# Fitting a nanobody to a sulfurtransferase

A phenylalanine projects from a loop of a rhodanese-related sulfurtransferase from Marinobacter, offering its ring to a binder. That enzyme is our target, and the binder is a nanobody (VHH). All structures and effects described here are computed predictions, plausible but unverified by experiment.

Target sequence: MEQVITKKVQPEQVHERVAAGAVLVDVREHDYYSRFHLPEAINISVRAINLQAPDVLTDRDQEIICYCNGGTRGPRAAKALMELGYRNVAVLDGGLRRSMSMFEGQ

Starting nanobody: QVQLQESGGGLVQAGGSLRLSCAASGQIDSNFAIGWFRQAPGKEREFVALIVLRDGSTYYADSVQGRFTISRDNAETTVYLQMNSLKPEDTAVYYCAAVDIAKATLRNLFPYWGQGTQVTVSS

Folding the sequences together gives this model.
């Protein structure tokens, strides 16, 4: 039995991963996304993944980093993407809220 | 450049209220979001609340939803955090932070920070 492993990405790694070609996906509802979201993120809500992901995320091998507010919906979104055949899916550890708190050099 | 100065911190009993102010100055306009963050001893800095200046949209951490209210003075760029029903776990240094949303980057999501103001909630 293959283990389903949900890879986690730490907030401080996100810049490098996106610069290397990862797609940052905000899995919150559109209303939350439209008001404020991480730079460069696209929006596909958890409940819309089955309908929308195939049209937007056309590369099944591209790294996809999912996030929500605090990290509870991210794993659900990652699982749904993997079930659709996406092979390189990760979750942003601590979600949007932890990413907003990152402060180097304090 | 943007400068932020917090005020209003202090000692308060559990169940009490306190209002923090963040005076923002410099090159700031409606494309900015201004927020509050806090850091308790031994913990990571965490998001508390954010207001988007263009439309007044607000965002809150789950731990403060319903107890804290972020607002602003329309005539000035002063942002307030009204903290009600305070708990000992709200004890922290509170920081005001700002970002020009049009220029935000993943490397430096909130480039502007105040010096912080201490809030202590006694039981």
């Amino acid at each position: 039995m293959e283990q389903v492993i949900t890879k986690k990405v730490q907030p401080e790694q996100v810049h490098e991963r996106v610069a290397a070609g990862a797609v940052l996906v905000d899995v919150r509802e559109h209303d939350y996304y439209s008001r404020f979201h991480l730079p460069e993120a696209i929006n596909i809500s958890v409940r819309a993944i089955n309908l929308q992901a195939p049209d937007v995320l056309t590369d099944r091998d591209q790294e996809i980093i999912c996030y929500c507010n605090g990290g509870t919906r991210g794993p659900r979104a990652a699982k749904a993407l993997m079930e659709l055949g996406y092979r390189n899916v990760a979750v942003l550890d601590g979600g949007l809220r932890r990413s907003m708190s990152m402060f180097e050099g304090q | 450049q943007v400068q932020l100065q917090e005020s209003g911190g202090g000692l308060v009993q559990a169940g009490g209220s306190l209002r923090l102010s963040c005076a923002a100055s410099g090159q700031i306009d409606s494309n900015f979001a201004i927020g509050w963050f806090r850091q308790a001893p031994g913990k990571e800095r965490e998001f508390v609340a954010l207001i988007v200046l263009r439309d007044g949209s607000t965002y809150y951490a789950d731990s403060v939803q319903g107890r804290f209210t972020i607002s602003r003075d329309n005539a000035e760029t002063t942002v307030y955090l009204q903290m009600n029903s305070l708990k000992p776990e709200d004890t922290a240094v509170y920081y005001c932070a700002a970002v020009d949303i049009a220029k935000a980057t993943l490397r430096n999501l909130f480039p502007y920070w105040g010096q912080g103001t201490q809030v202590t909630v006694s039981s």

Residues are numbered sequentially along each chain, without an antibody numbering scheme.

The phenylalanine is target F36, surrounded at the start by binder L50 and Y59 from CDR2 and I101 and F110 from CDR3. Nearby, binder L106 lies against a largely nonpolar patch. The nanobody framework covers target M100, S101 and F103, and its E44 and D62 form salt bridges with target R98 and R97, respectively.

Each design makes a mutation in the current lead, the best binder so far, and is compared with it. The starting nanobody is the first lead.

## 1. R107W

For the R107W variant, the predicted strength of binding holds about steady. In CDR3, R107 rests against H15 on a target helix and hydrogen-bonds to it. Tryptophan keeps the packing but loses the bond, so either that bond contributes little or the broad ring compensates. The lead keeps arginine.

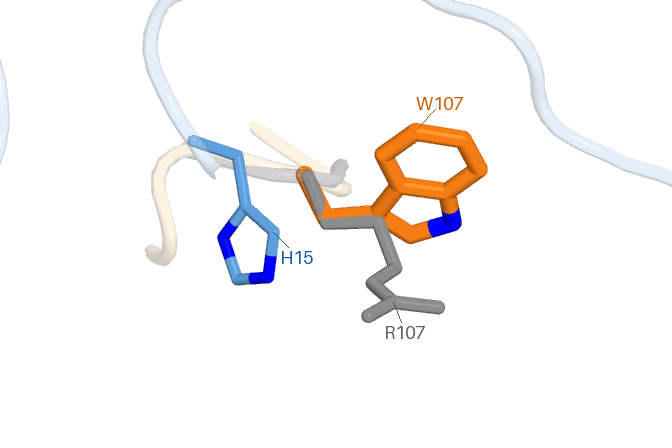
R107W beside target H15, with the old side chain in gray, the new one in orange and target residues in blue. These views use one predicted model apiece and draw its polar contacts as dashes; the text counts only contacts that most of the models share.

## 2. L109F

We can call L109F neutral for predicted binding. This CDR3 leucine contacts target loop residues L38 and P39. Phenylalanine keeps P39 and exchanges L38 for F36 and F103. Meanwhile, binder R45 gains target E104, and binder W113 loses target F103. The larger side chain seems only to redistribute the packing, and it is not retained.

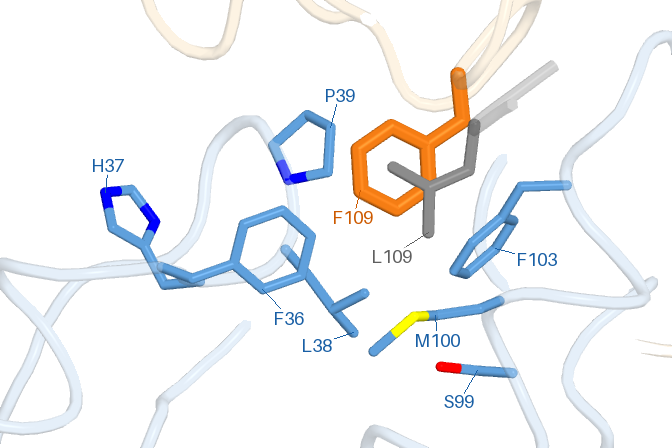
L109F among target residues including F36, L38, P39 and F103.

## 3. L106Y

The L106Y variant shows far poorer predicted binding. Leucine at this CDR3 position fits against target V14, H15 and V18 on a helix, L24 on a strand and P39 in a loop. With tyrosine, the complex cannot be modelled reliably. A longer, rigid side chain with a polar tip probably suits this greasy patch less well. Leucine stays.

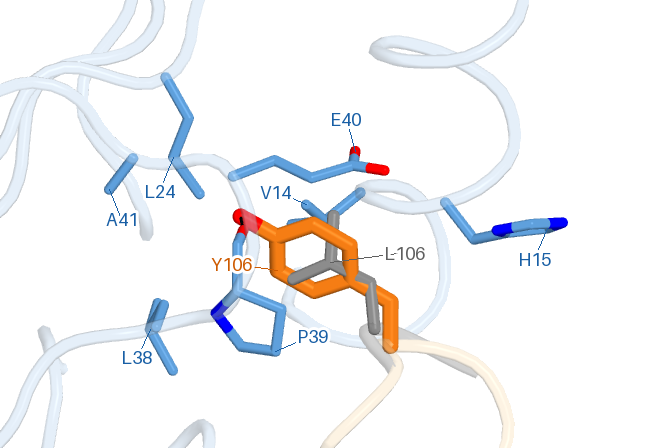
L106Y with target residues including V14, H15, L24 and P39.

## 4. I101P

Placing I101P in the binder leaves expected binding essentially as it is. Proline restricts the CDR3 backbone, but its nonpolar ring touches target F36 just as isoleucine does. Binder A33 gains contact with F36, while binder F37 loses target S101. Either hydrocarbon side chain appears adequate, and the lead is unchanged.

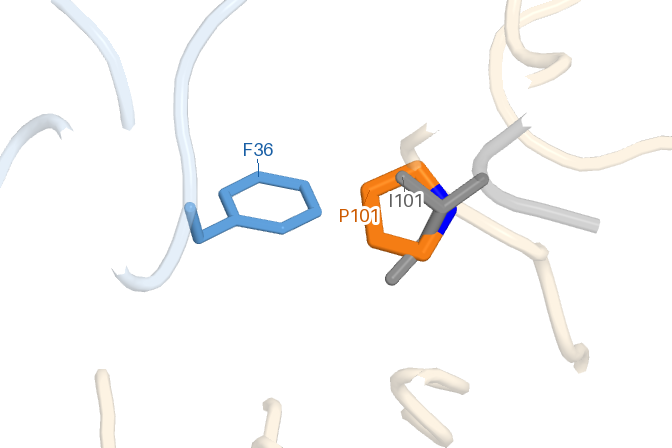
I101P next to target F36.

## 5. Y59Q

It would seem that Y59Q leaves predicted affinity higher. The CDR2 tyrosine lies against target F36, whereas glutamine only grazes R28, F36 and N69. Binder A33, in CDR1, now reaches F36.

Giving up an aromatic contact is not an obvious route to improvement. A slimmer, flexible side chain may let its neighbours settle around F36, although these contacts do not establish the cause. Y59Q becomes the current lead.

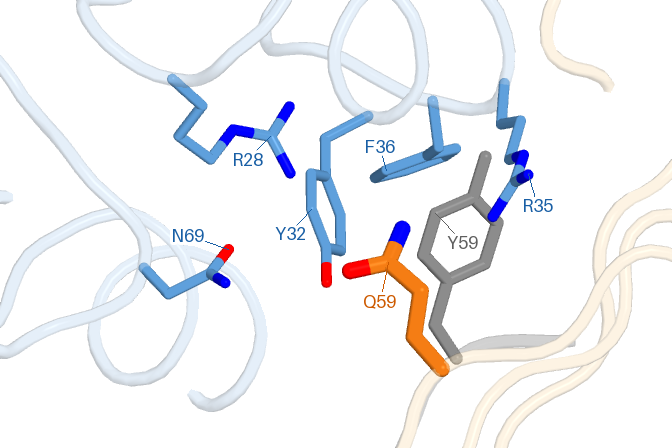
Y59Q with target R28, Y32, R35, F36 and N69.

## 6. F110Y

With F110Y, the complex is predicted to form far less readily. F110, in CDR3, contacts target F36 and M100, and the tyrosine variant has no dependable modelled arrangement. The only addition is a hydroxyl group. Burying one costs its interactions with water, and these nonpolar neighbours probably offer neither room nor a substitute partner. The mutation is rejected.

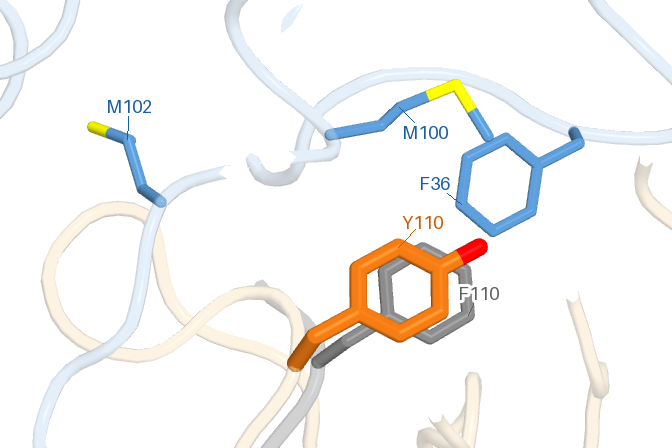
F110Y near target F36, M100 and M102.

## 7. V52F

Predicted binding strength persists in the V52F variant. Valine in CDR2 hardly reaches target R35 and F36, while phenylalanine presses against both. Binder S57 also gains a hydrogen bond to R35, and binder L106 and L109 add packing. However, binder A33 and L50 lose F36, and the salt bridge from binder D62 to target R97 disappears. Gains and losses appear to cancel, so valine remains.

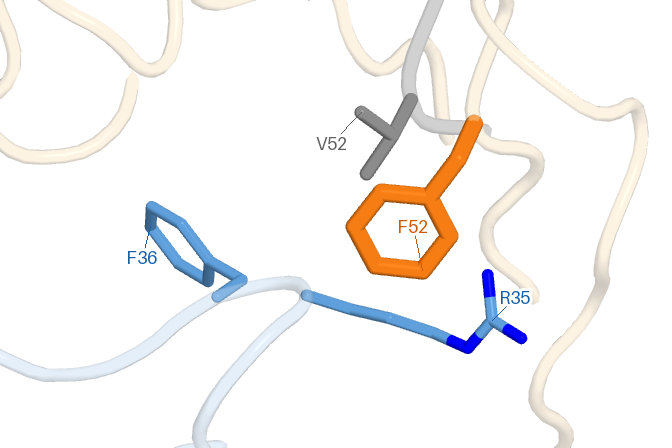
V52F beside target R35 and F36.

## 8. R107I

R107I counts as neutral for computed binding. Like tryptophan, isoleucine preserves the packing against target H15 without arginine's hydrogen bond. Since charged, aromatic and branched side chains perform similarly, this position seems to have little chemical preference. The current lead stands.

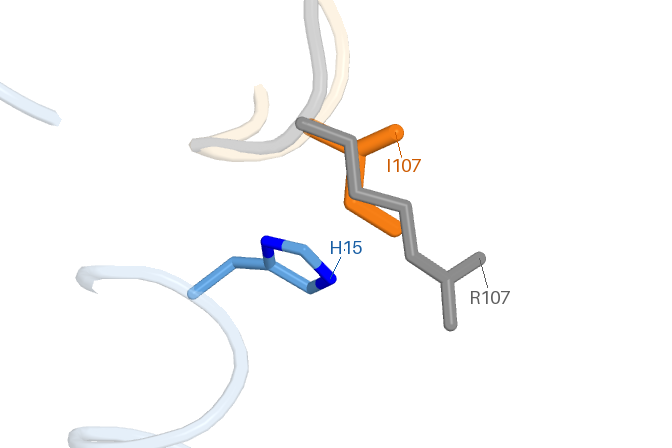
R107I next to target H15.

## 9. F110H

The F110H variant displays much weaker predicted binding. Histidine keeps a flat ring where phenylalanine meets target F36 and M100, yet the model finds no trustworthy placement for the binder. Its smaller ring contains polar nitrogens. Together with tyrosine, this suggests that aromatic character is insufficient and the side chain must also be nonpolar. Phenylalanine is kept.

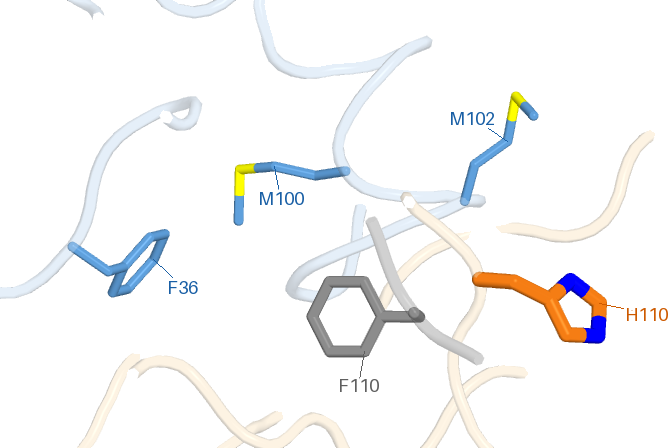
F110H with target F36, M100 and M102.

## 10. V52D

Introducing V52D weakens modelled binding to the target. An acid might be expected to pair with target R35, but aspartate only brushes it and forms no salt bridge. Valine's faint contact with target F36 goes, and binder A33 and I101 also lose that ring. Binder L109 trades target M100 for S99.

Valine and phenylalanine are both tolerated here, so an unpaired charge beside the hydrophobic cluster is a plausible cause. The mutation is dropped.

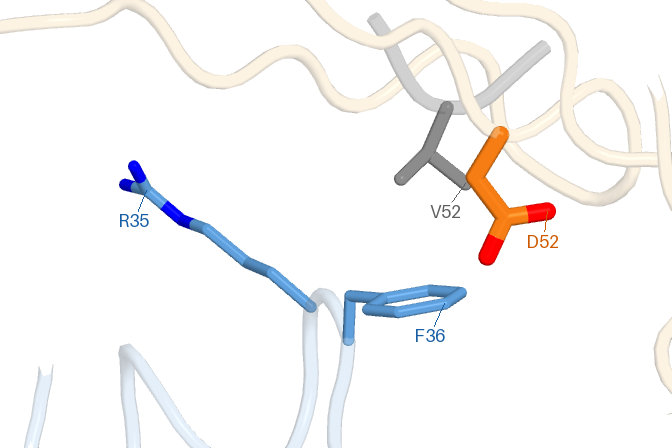
V52D near target R35 and F36.

## 11. S57W

S57W appears to raise predicted affinity. The small CDR2 serine touches target R35, while tryptophan spans both R35 and Y32 on the same helix. A broad indole ring is well suited to lying against an arginine and a neighbouring aromatic residue, which likely explains the gain. In the framework, a backbone hydrogen bond to target S101 passes from binder F47 to R45. The current lead is now Y59Q+S57W.

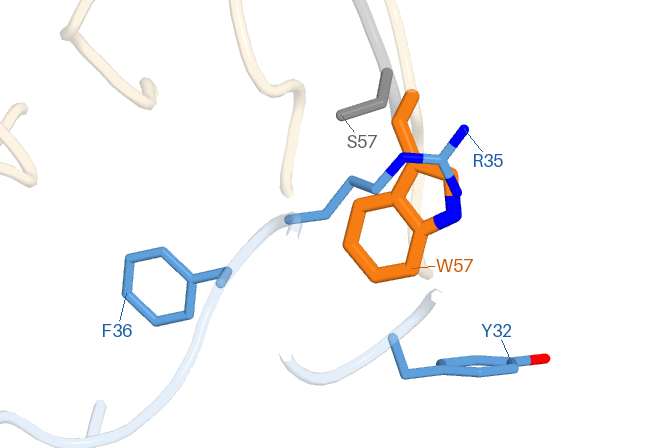
S57W with target Y32, R35 and F36.

## 12. V99L

After V99L, the modelled complex forms less readily. Valine in CDR3 only skims target F36, and leucine makes fuller contact, but binder A33 loses its own contact with the ring. Hydrogen bonds that the lead makes to target R97, from binder Q59 and the backbone of Y60, also break. Q59 bonds to target N69 instead, and binder F47 regains its backbone bond to target S101.

The extra bulk may nudge the binder away from a better overall fit. Valine is retained.

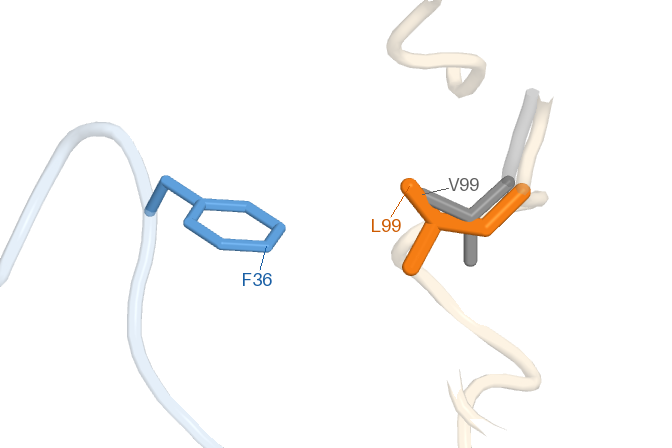
V99L beside target F36.

## 13. A102P

For A102P, expected binding strength stays about level. Neither alanine nor proline at this CDR3 position makes lasting contact with the target. The loop apparently accepts a stiffer backbone without benefiting from it, and the lead keeps alanine.

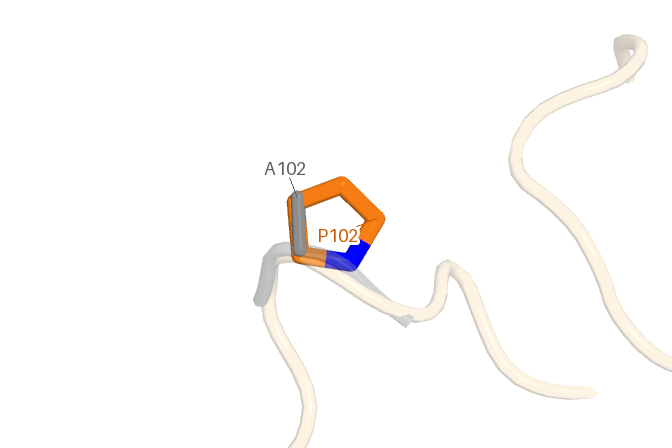
A102P, with no target residue close enough to be drawn.

## 14. W57M

W57M is a heavy loss for predicted binding. Methionine still touches target R35 but gives up tryptophan's contact with Y32, and binder Q59 loses its hydrogen bond to target R97. Like serine, methionine lacks a broad ring, so hydrophobicity alone seems insufficient here. The contacts explain the direction of the change better than its large size. Tryptophan stays.

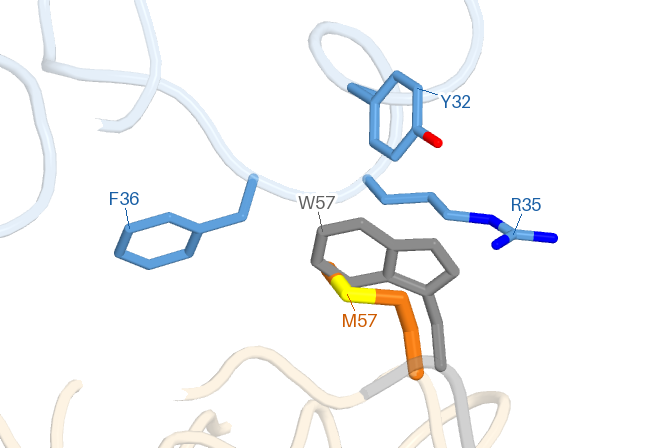
W57M with target Y32, R35 and F36.

## 15. L50M

The L50M variant shows roughly unchanged binding in the model. Methionine preserves this CDR2 leucine's contact with target F36 and extends to target M100. Binder L106 picks up target L38, but binder A33 loses F36, and the backbone bond to target S101 moves from binder R45 to F47. Both nonpolar side chains seem to serve, so the lead is unaltered.

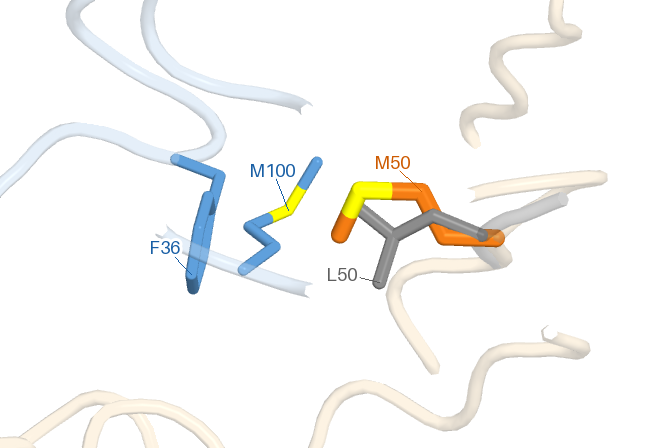
L50M near target F36 and M100.

## 16. N108F

N108F in the binder strengthens predicted binding. This CDR3 asparagine has no persistent target contact, whereas phenylalanine lies along target loop residues M102, F103 and E104. Binder V99 also closes onto target F36, and the backbone bond to target S101 shifts from binder R45 to F47.

The likely benefit is additional buried surface: an idle polar residue becomes a ring that meets methionine and phenylalanine. Y59Q+S57W+N108F becomes the current lead.

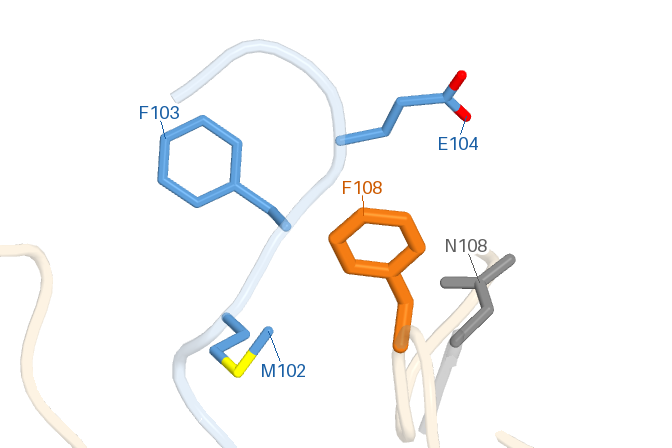
N108F with target M102, F103 and E104.

## 17. L106Y

In this background, L106Y leaves expected affinity lower. This time the complex can be modelled: tyrosine keeps leucine's contacts with target V14, H15, V18, L24 and P39 and adds a hydrogen bond to the P39 backbone. Binder Q59 gains target Y32, while binder R107 loses target H15.

The mutations accumulated since design 3 may cushion the change. Even so, the added bond apparently cannot pay for fitting a bulkier residue into this patch, and leucine remains.

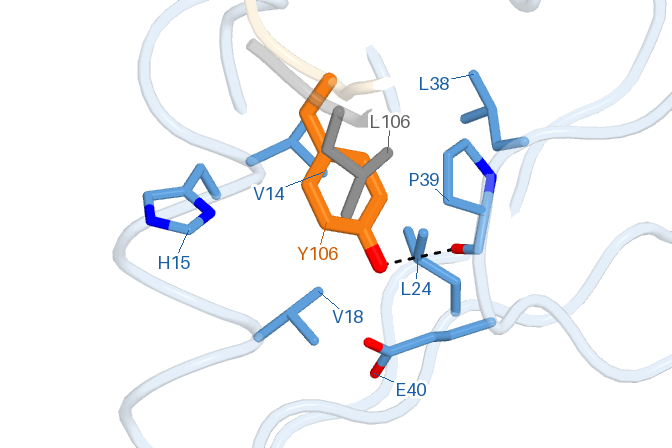
L106Y among target residues including V14, H15, V18, L24 and P39.

## 18. F110T

On making F110T, we find the complex predicted to form much less readily. Short, polar threonine replaces the ring that contacts target F36 and M100, and no convincing bound structure emerges. Tyrosine, histidine and threonine differ in size, but all bring polar atoms to this position. The simplest inference is that it needs a well-fitting nonpolar side chain. The lead keeps F110.

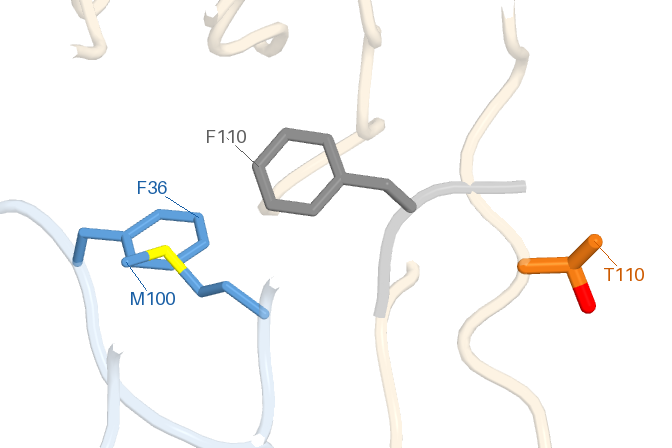
F110T laid onto the earlier design's pose, with target F36 and M100.

## The resulting nanobody

The best design overall is Y59Q+S57W+N108F. Its predicted binding is far better than that of the starting nanobody, and its interface is modelled with confidence.

Final sequence: QVQLQESGGGLVQAGGSLRLSCAASGQIDSNFAIGWFRQAPGKEREFVALIVLRDGWTQYADSVQGRFTISRDNAETTVYLQMNSLKPEDTAVYYCAAVDIAKATLRFLFPYWGQGTQVTVSS

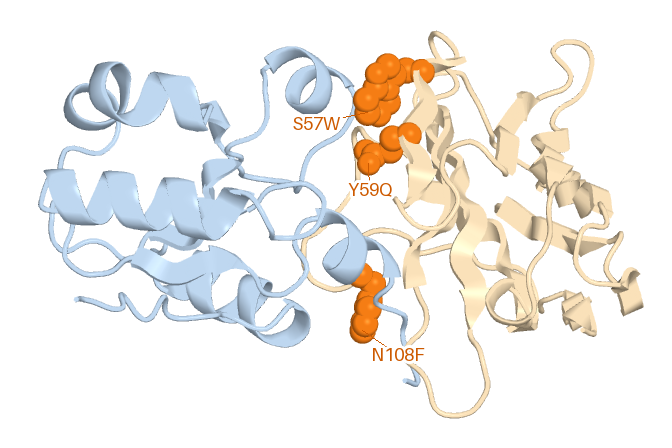
The whole final complex, with the target in pale blue, the binder in pale orange and the side chains that differ from the start as orange spheres.

## What this target wants from a binder

The predictions favor a closely fitted nonpolar surround for target F36, supplied by binder A33, L50, V99, I101, L109 and F110. Phenylalanine is strongly preferred at 110 over every replacement tried, and leucine is preferred to tyrosine at 106, against the target patch around V14, V18 and L24. Binder positions 50, 101 and 109 accept the other nonpolar residues tested, while 102 and 107 also appear tolerant.

At the edges, the models favor aromatic side chains that reach additional surface: binder W57 across target Y32 and R35, and binder F108 along target M102 to E104. Glutamine is preferred to tyrosine at binder position 59, and in the final model it joins the binder's Y60 backbone and D62 in holding target R97. Salt bridges from binder E44 to target R98 and binder D55 to target R35 accompany framework packing over target M100 and F103, though these binder positions remain untested.

The predictions argue against polar groups at binder position 110, an acid at 52, extra bulk at 99 or 106, and loss of the ring at 57. They favor new contacts that leave the existing fit around target F36 and R97 intact.